User: Which surface of the target does the binder cover? The target is 3-dehydroquinate dehydratase from Ignicoccus, and the binder is a 64-residue minibinder.

Target: MFAIGAIPYDSKEKVRRRILKATALGADLVEFRLDYWNGPMPDFSEEAELARRYGMDVIVTVRDPSEGGVRKIEWKKEAYELANELGCWCDVEAKLYPEPPCENSIASIHFFNEPTESDYELIEKLSLSRINFSVFKVAAKVSTIDELLKLVRSIRHPRKAFMPMGKGTEKLRLITPLLGSYFSYGSVEESTAPGQVPLELIVKAVTLSRSADELYSPERQE

Starting binder: MTKEELIKELQEKYKEIFGGKNLDNPENRELGIEILKYFLEDEPEYENFDDEDLLLIIKGYKEK

Backbone model:
């Protein structure tokens, strides 16, 4: 299980400060949300090198507006090409990407309303068809432990990440590492999304999850 | 409802989250207590729970 510091990539100076704060808080990775950038494609190589100098891997995400991105980005393909050249992870929409654009890729899907039964069927289908991705990630508007467990069971990919989305889901997001979420996201400064948990608490939950009985790990053969 | 009855109710409610954790390690106990406090911080009926009460909630899954 790994803790990710979520970073809006909206200013190179602010991003560098957030990287330093993320490492001080104990993050394993940082995520650059490039859809926050206003202007021509930034060269994020310097910030990626900074994160790596402090021992953190980098996830590059150009979130599409259809799944909650801030801006429509015309250089999305070029950003993922640079990310791959730099050895970064790429987080791409499972609906839009049948094949991973990076050696280390996350196929992700977001549900901004309570999932229907057809949504759970879609999660199952996509998580199987995206087996070539390194991680399958689902964010969904679930508000109870039982709904979260149903979400977890719908993901058929052997390496899964899952996050409750929306106002009032903070407590459920905190326990996702304890339920076997491969990646769990925390805010470094201000929240970038409703229900986001401070990175410090996520790091604590990830640390506890590493002591778990492997009955809760999908990677273990029984 | 007595405190003991409430602890048993919470043990059942949270068994899938905290079950199977290595609580013999003091750092893991401290983390588990801190996480459970975060869950309970808005619940006035649990305001008087101390760390030993919270540990009983978490430990109940190892004793079964």
């Amino acid at each position: 299980m790994f803790a990710i510091g979520a970073i809006p990539y909206d200013s190179k100076e602010k991003v560098r400060r957030r990287i330093l704060k993320a490492t001080a808080l104990g993050a394993d990775l940082v995520e650059f949300r490039l859809d926050y950038w206003n202007g021509p494609m930034p060269d994020f190589s310097e910030e990626a090198e900074l994160a790596r100098r402090y021992g953190m891997d980098v996830i590059v995400t150009v979130r599409d507006p259809s799944e909650g991105g801030v801006r429509k980005i015309e250089w999305k393909k070029e950003a993922y090409e640079l990310a791959n050249e730099l050895g970064c992870w790429c987080d791409v929409e499972a609906k839009l990407y049948p094949e991973p654009p990076c050696e280390n890729s996350i196929a992700s899907i977001h549900f901004f309303n309570e999932p229907t039964e057809s949504d759970y069927e879609l999660i199952e289908k996509l998580s199987l068809s995206r087996i070539n991705f390194s991680v399958f990630k689902v964010a969904a508007k679930v508000s109870t432990i039982d709904e979260l467990l149903k979400l977890v069971r719908s993901i058929r990919h052997p390496r899964k990440a899952f996050m409750p989305m929306g106002k009032g889901t903070e407590k459920l997001r905190l326990i996702t590492p304890l339920l076997g979420s491969y990646f769990s996201y925390g805010s470094v400064e201000e929240s970038t999304a409703p229900g986001q948990v401070p990175l410090e608490l996520i790091v604590k939950a990830v640390t506890l999850s590493r002591s778990a009985d492997e009955l809760y790990s999908p990677e273990r053969q029984e | 409802m007595t405190k003991e009855e409430l602890i048993k109710e919470l043990q059942e409610k949270y068994k899938e989250i905290f079950g199977g954790k290595n609580l013999d390690n003091p750092e893991n106990r401290e983390l588990g207590i801190e996480i459970l406090k975060y869950f309970l911080e808005d619940e006035p009926e649990y305001e008087n729970f101390d760390d030993e009460d919270l540990l009983l909630i978490i430990k109940g899954y190892k004793e079964k």

Advisor: The site is a largely helical patch toward the target's C-terminal end, rich in leucine and isoleucine and bordered by lysines and loops. Every structure and binding outcome here is computed, and none is measured. The starting binder has no reliably predicted placement. Each trial is compared with the working design, meaning the best so far.

User: What does I35→R do in the binder's second helix?

Advisor: It scores below the starting design. The replacement trades a branched hydrocarbon for a long, charged side chain, but neither version docks convincingly, so contacts cannot explain the drop.

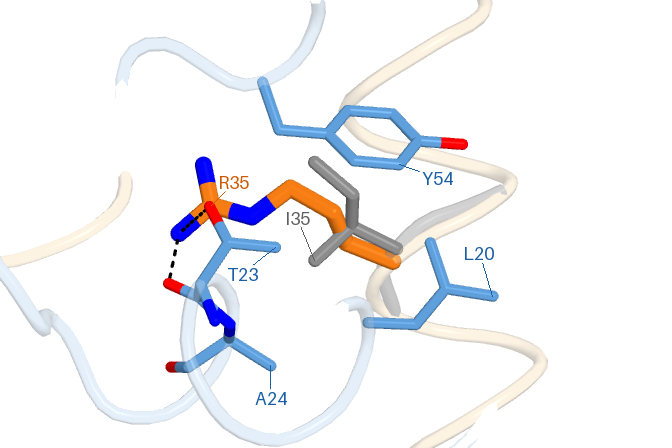
I35→R near target L20, T23, A24 and Y54, with the old binder laid onto the new pose; the old side chain is gray, the new orange and the target blue. The close-ups each come from a single predicted structure, whose polar contacts are dashed; the text counts only contacts that most of the models share.

User: How about K13→L + F39→Y, one in each of the first two helices?

Advisor: Predicted binding is reduced. The pair removes a charge and adds a hydroxyl to an aromatic ring. Placement remains uncertain, and the two effects cannot be separated.

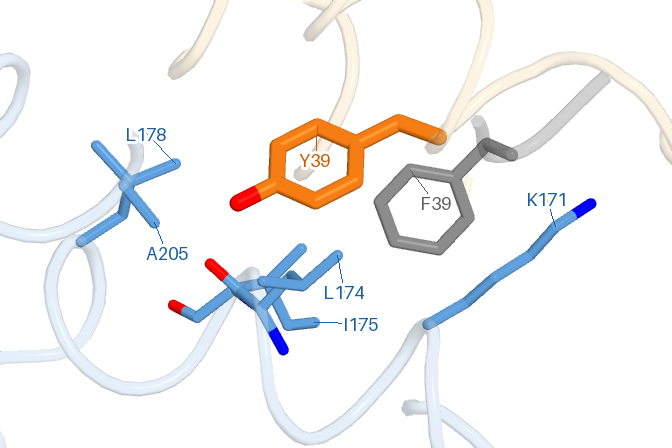
F39→Y with target K171, L174, I175, L178 and A205.

User: And F39→M alone?

Advisor: Predicted affinity increases greatly, and the binder now has a credible pose. Its M39 rests against target K171 and I175 and makes a backbone hydrogen bond to K171. A flexible, unbranched side chain may settle where a rigid ring cannot. This becomes the working design.

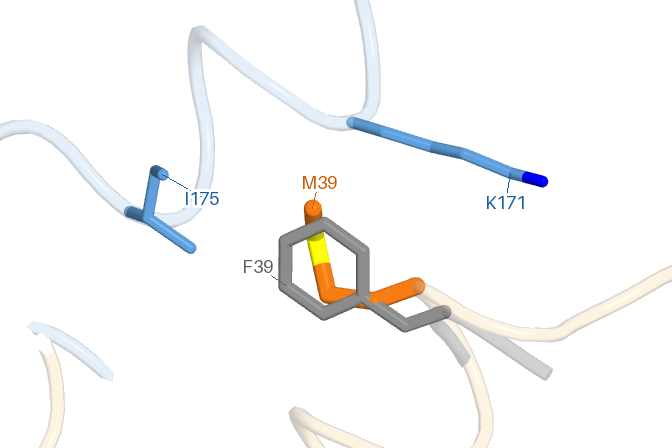
F39→M with target K171 and I175.

User: What happens with K13→E in the first helix?

Advisor: It scores far above the working design and is carried forward. Both side chains touch target I145, so the visible change is elsewhere: binder Y38 takes over from M39 in making a backbone hydrogen bond to target K171, while M39 gains target L172 and L174. Reversing the charge may help the binder seat itself, though no new salt bridge accounts for it.

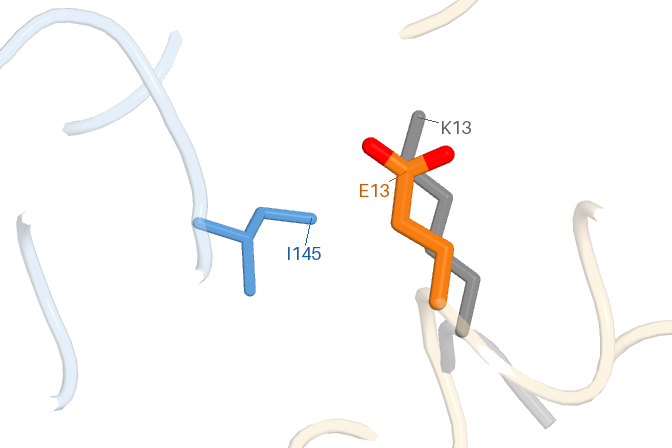
K13→E beside target I145.

User: What about N28→S, early in the second helix?

Advisor: Predicted binding is sharply reduced. Binder N28 lies against target L208, whereas the shorter serine only grazes L208 and S211. Binder Y38 also loses its hydrogen bond, and M39 loses target L174, suggesting that lost reach here unsettles the other end of the helix.

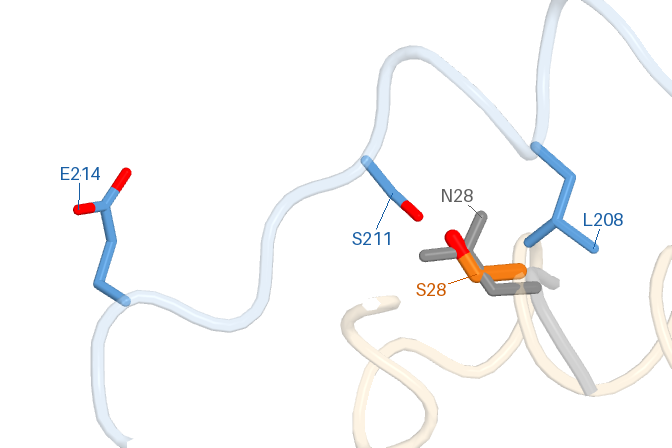
N28→S with target L208, S211 and E214.

User: And D24→A, in the loop between those helices?

Advisor: Predicted affinity decreases. Binder D24 only brushes target R220 and Q221, and alanine makes no lasting contact. The aspartate may offer a weak attraction to the arginine or help shape its own loop.

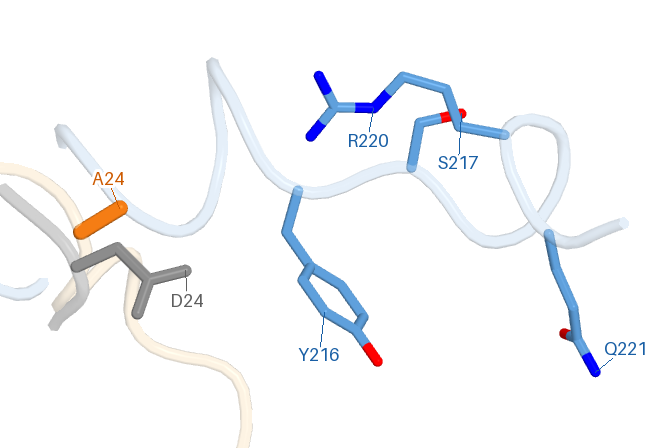
D24→A with target Y216, S217, R220 and Q221.

User: How does P26→Q + L31→P fare?

Advisor: It scores far below the working design, and the pose becomes unreliable. Binder P26 has no persistent target contact, but L31 sits against target K204, T207 and L208. A proline within the helix would disrupt backbone hydrogen bonding as well as remove that leucine. It is the likelier cause, although neither replacement is tested alone.

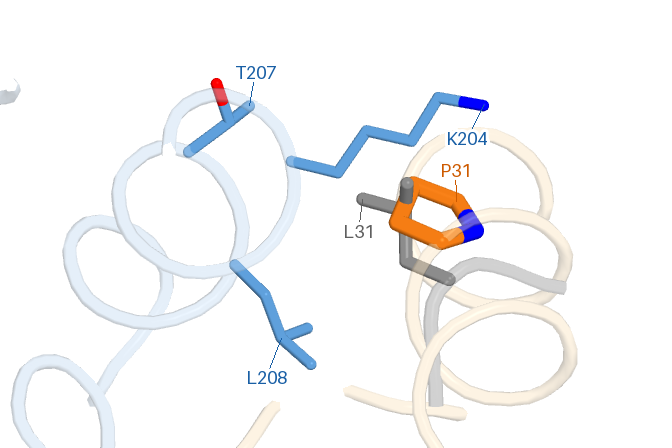
L31→P with target K204, T207 and L208.

User: Back in the loop, what does D24→W do?

Advisor: There is a large decrease in predicted affinity. The tryptophan merely skims target L215. Binder I17 loses target L179, M39 loses target L172, and the backbone hydrogen bond to target K171 shifts from Y38 back to M39. A new salt bridge from binder E43 to K171 does not compensate. Since both small and large nonpolar replacements fall short, aspartate's charge or loop geometry probably matters.

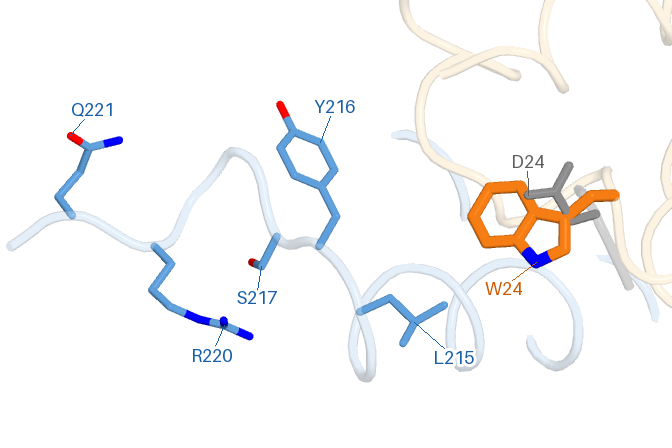
D24→W with target L215, Y216, S217, R220 and Q221.

User: And N25→Q, next door?

Advisor: Predicted binding is greatly reduced. Neither residue keeps in contact with the target, so direct contacts do not explain it. Farther off, binder M39 regains its backbone hydrogen bond to target K171 but loses target L172 and L174. Asparagine often stabilizes the start of a helix, and the longer glutamine may do that poorly.

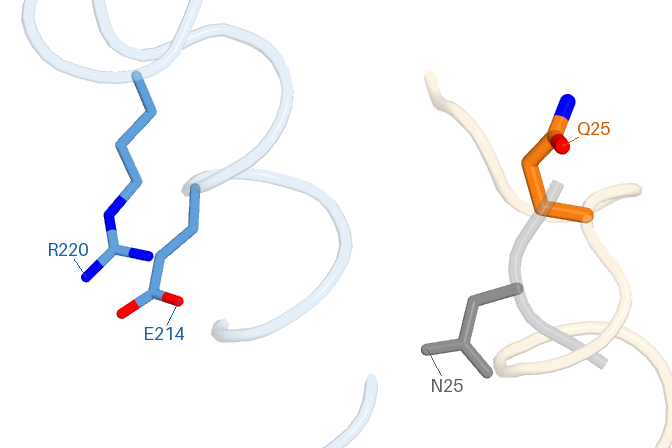
N25→Q with target E214 and R220.

User: What comes of I17→V + K21→I, in the first helix and the loop?

Advisor: Predicted binding is improved, and both replacements enter the working design. Binder V17 keeps target I145, I175 and L178 but lets go of L179. Binder K21 lies along target L178, L208 and S209 and hydrogen bonds to the L178 backbone, whereas I21 nestles against L208 and A212, plausibly a good nonpolar match.

Elsewhere, binder E16 gains target Y216, and N28 gains a hydrogen bond to target S211. Binder N22 loses its backbone bond to S211, while E13 and F18 ease away from target I145 and L208, respectively. Neither replacement can take the credit alone.

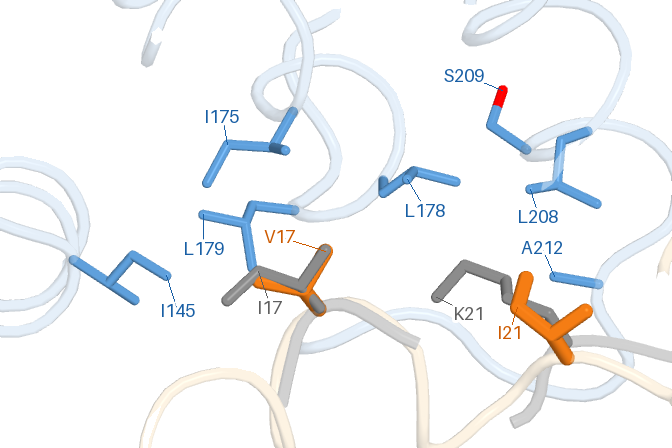
I17→V + K21→I with target I145, I175, L178, L179, L208, S209 and A212.

User: What about V17→I + Y38→D?

Advisor: Predicted affinity decreases steeply, and no dependable pose remains. Binder Y38 spans target K171, L174, P198 and L201, a largely nonpolar surface that a short, charged aspartate would cover poorly. Earlier designs dock with I17, which points toward the lost tyrosine without isolating it.

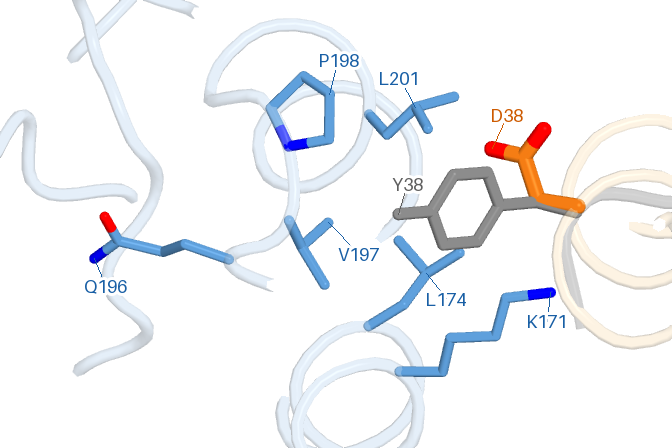
Y38→D laid onto the earlier design's pose, with target K171, L174, Q196, V197, P198 and L201.

User: How does E13→K + I21→F compare?

Advisor: It scores below the working design. Binder F21 keeps target L208 and A212 and adds L178, S209 and L215, while K13 sits closer to target I145. Binder I35 meanwhile trades target L208 for L178. The ring may displace the helix, or the restored positive charge may be responsible, consistent with the earlier K13→E result.

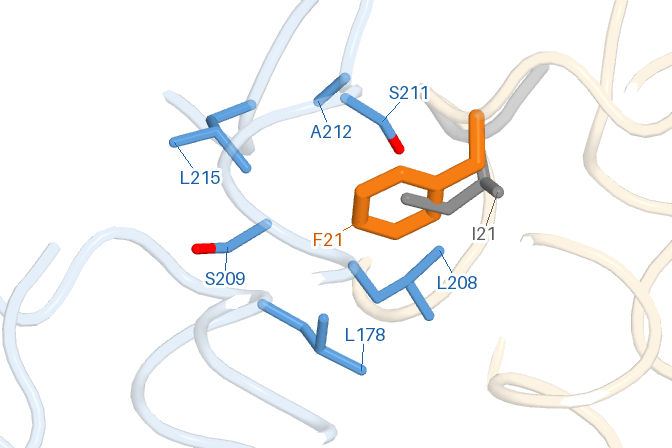
I21→F with target L178, L208, S209, S211, A212 and L215.

User: And E13→V by itself?

Advisor: Predicted binding is essentially unchanged, so the working design keeps E13. Both residues make only glancing contact with target I145. Glutamate's earlier benefit may therefore come more from removing lysine than from adding a negative charge.

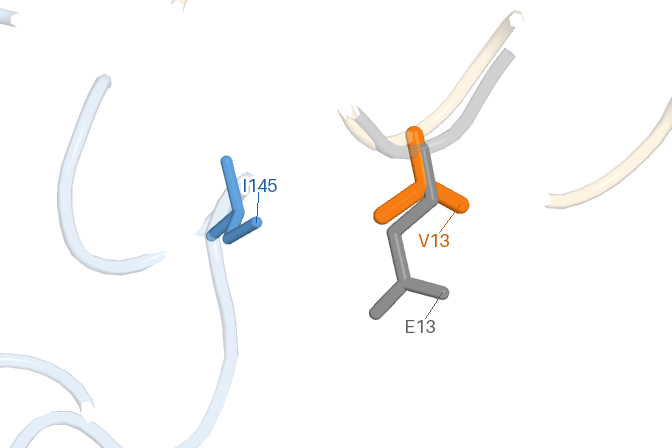
E13→V beside target I145.

User: What does V17→I + L31→F do?

Advisor: Predicted affinity decreases. Binder I17 reaches target L179 again, E13 moves against target I145, and F31 touches the same target residues as leucine: K204, T207 and L208. Binder I35, however, loses L208. The added bulk may hold the second helix away, but either replacement could be responsible.

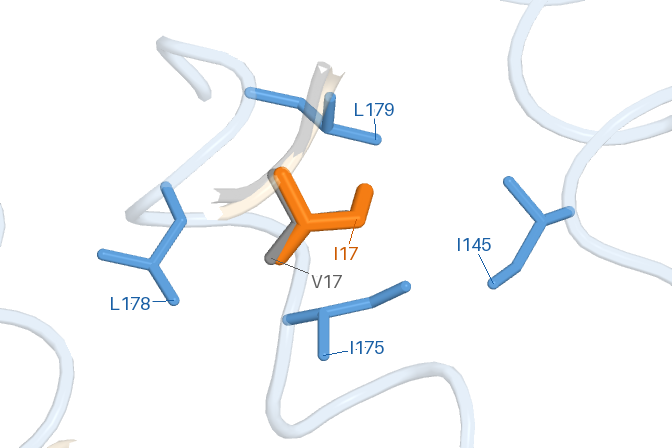
V17→I with target I145, I175, L178 and L179.

User: How about Y38→N + E41→V?

Advisor: Predicted binding is heavily reduced, leaving no trustworthy placement. The pair removes both the binder's tyrosine ring and the salt bridge from its E41 to target K171. Both trials that replace Y38 lose the pose, suggesting that the ring matters, though each includes another replacement.

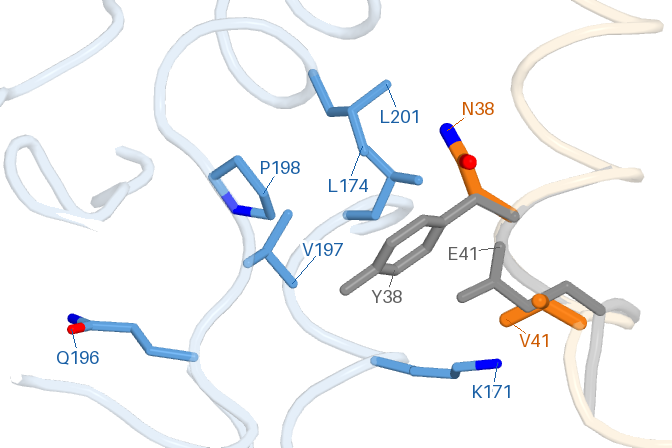
Y38→N + E41→V laid onto the earlier design's pose, with target K171, L174, Q196, V197, P198 and L201.

User: And N28→S + I35→Y?

Advisor: This pair scores far below the working design and cannot be placed with confidence. Serine gives up binder N28's fit against target L208 and its hydrogen bond to S211. Binder I35 sits among target L174, A205 and L208, where tyrosine may be too bulky. N28→S is already costly alone, so the tyrosine's share is unclear.

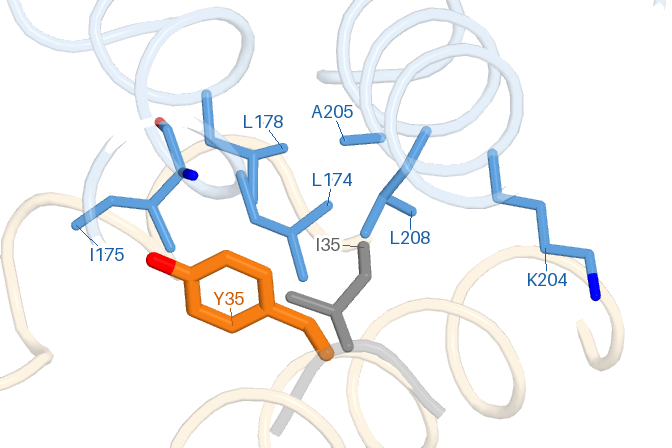
I35→Y laid onto the earlier design's pose, with target L174, I175, L178, K204, A205 and L208.

User: What happens with E34→D + M39→V?

Advisor: Predicted binding is reduced. Binder D34 keeps the salt bridge to target K204 but lacks glutamate's close fit along L201 and K204. V39 only grazes target K171, L174 and I175 and misses L172. Binder Y38 loses its hydrogen bond and its contact with target P198, although binder E43 gains a salt bridge to K171. Both replacements shorten side chains, so lost reach is a plausible explanation.

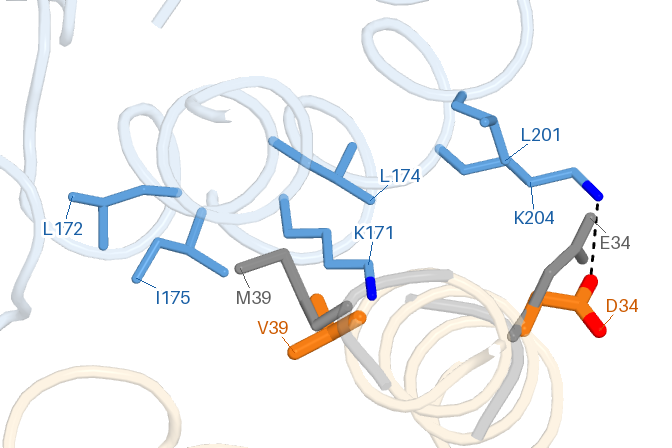
E34→D + M39→V with target K171, L172, L174, I175, L201 and K204.

User: Which design is best overall?

Advisor: The one carrying K13→E + I17→V + K21→I + F39→M. It scores far above the start and has a confidently predicted interface.

Final binder: MTKEELIKELQEEYKEVFGGINLDNPENRELGIEILKYMLEDEPEYENFDDEDLLLIIKGYKEK

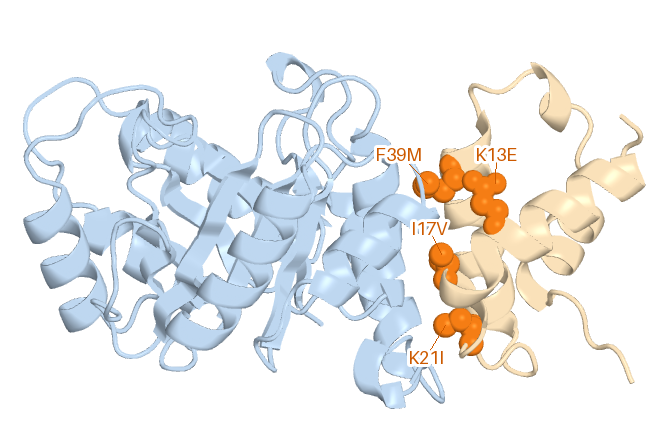
The whole final complex, with the target pale blue, the binder pale orange and the side chains that differ from the start as orange spheres.

User: So what does this target want from a binder?

Advisor: The predictions favor a closely fitted nonpolar face. On the binder's second helix, that means aliphatic L31 and I35 around target L208, aromatic Y38 over target L174, P198 and L201, and flexible M39 against target K171, L172, L174 and I175. From the first helix and loop, binder Y14, V17, F18 and I21 cover target I145, I175, L178, L208 and A212, with modest aliphatic side chains favored at 17 and 21 as a pair.

Around that face, the predictions favor acidic binder residues meeting the target's lysines: E34 with K204, and E41 and D42 with K171. Binder N28 hydrogen bonds to target S211, and the backbone of binder G20 bonds to that of target D213 and E214. Binder D24 and N25 are worth keeping despite little direct contact, while position 13 accepts glutamate or valine.

The predictions disfavor lysine at binder position 13, serine at 28 and phenylalanine at 39. Paired trials also caution against proline within the second helix, small polar residues at 38, shorter side chains at 34 and 39, and rings at 21, 31 or 35, even where the extra bulk touches more of the target.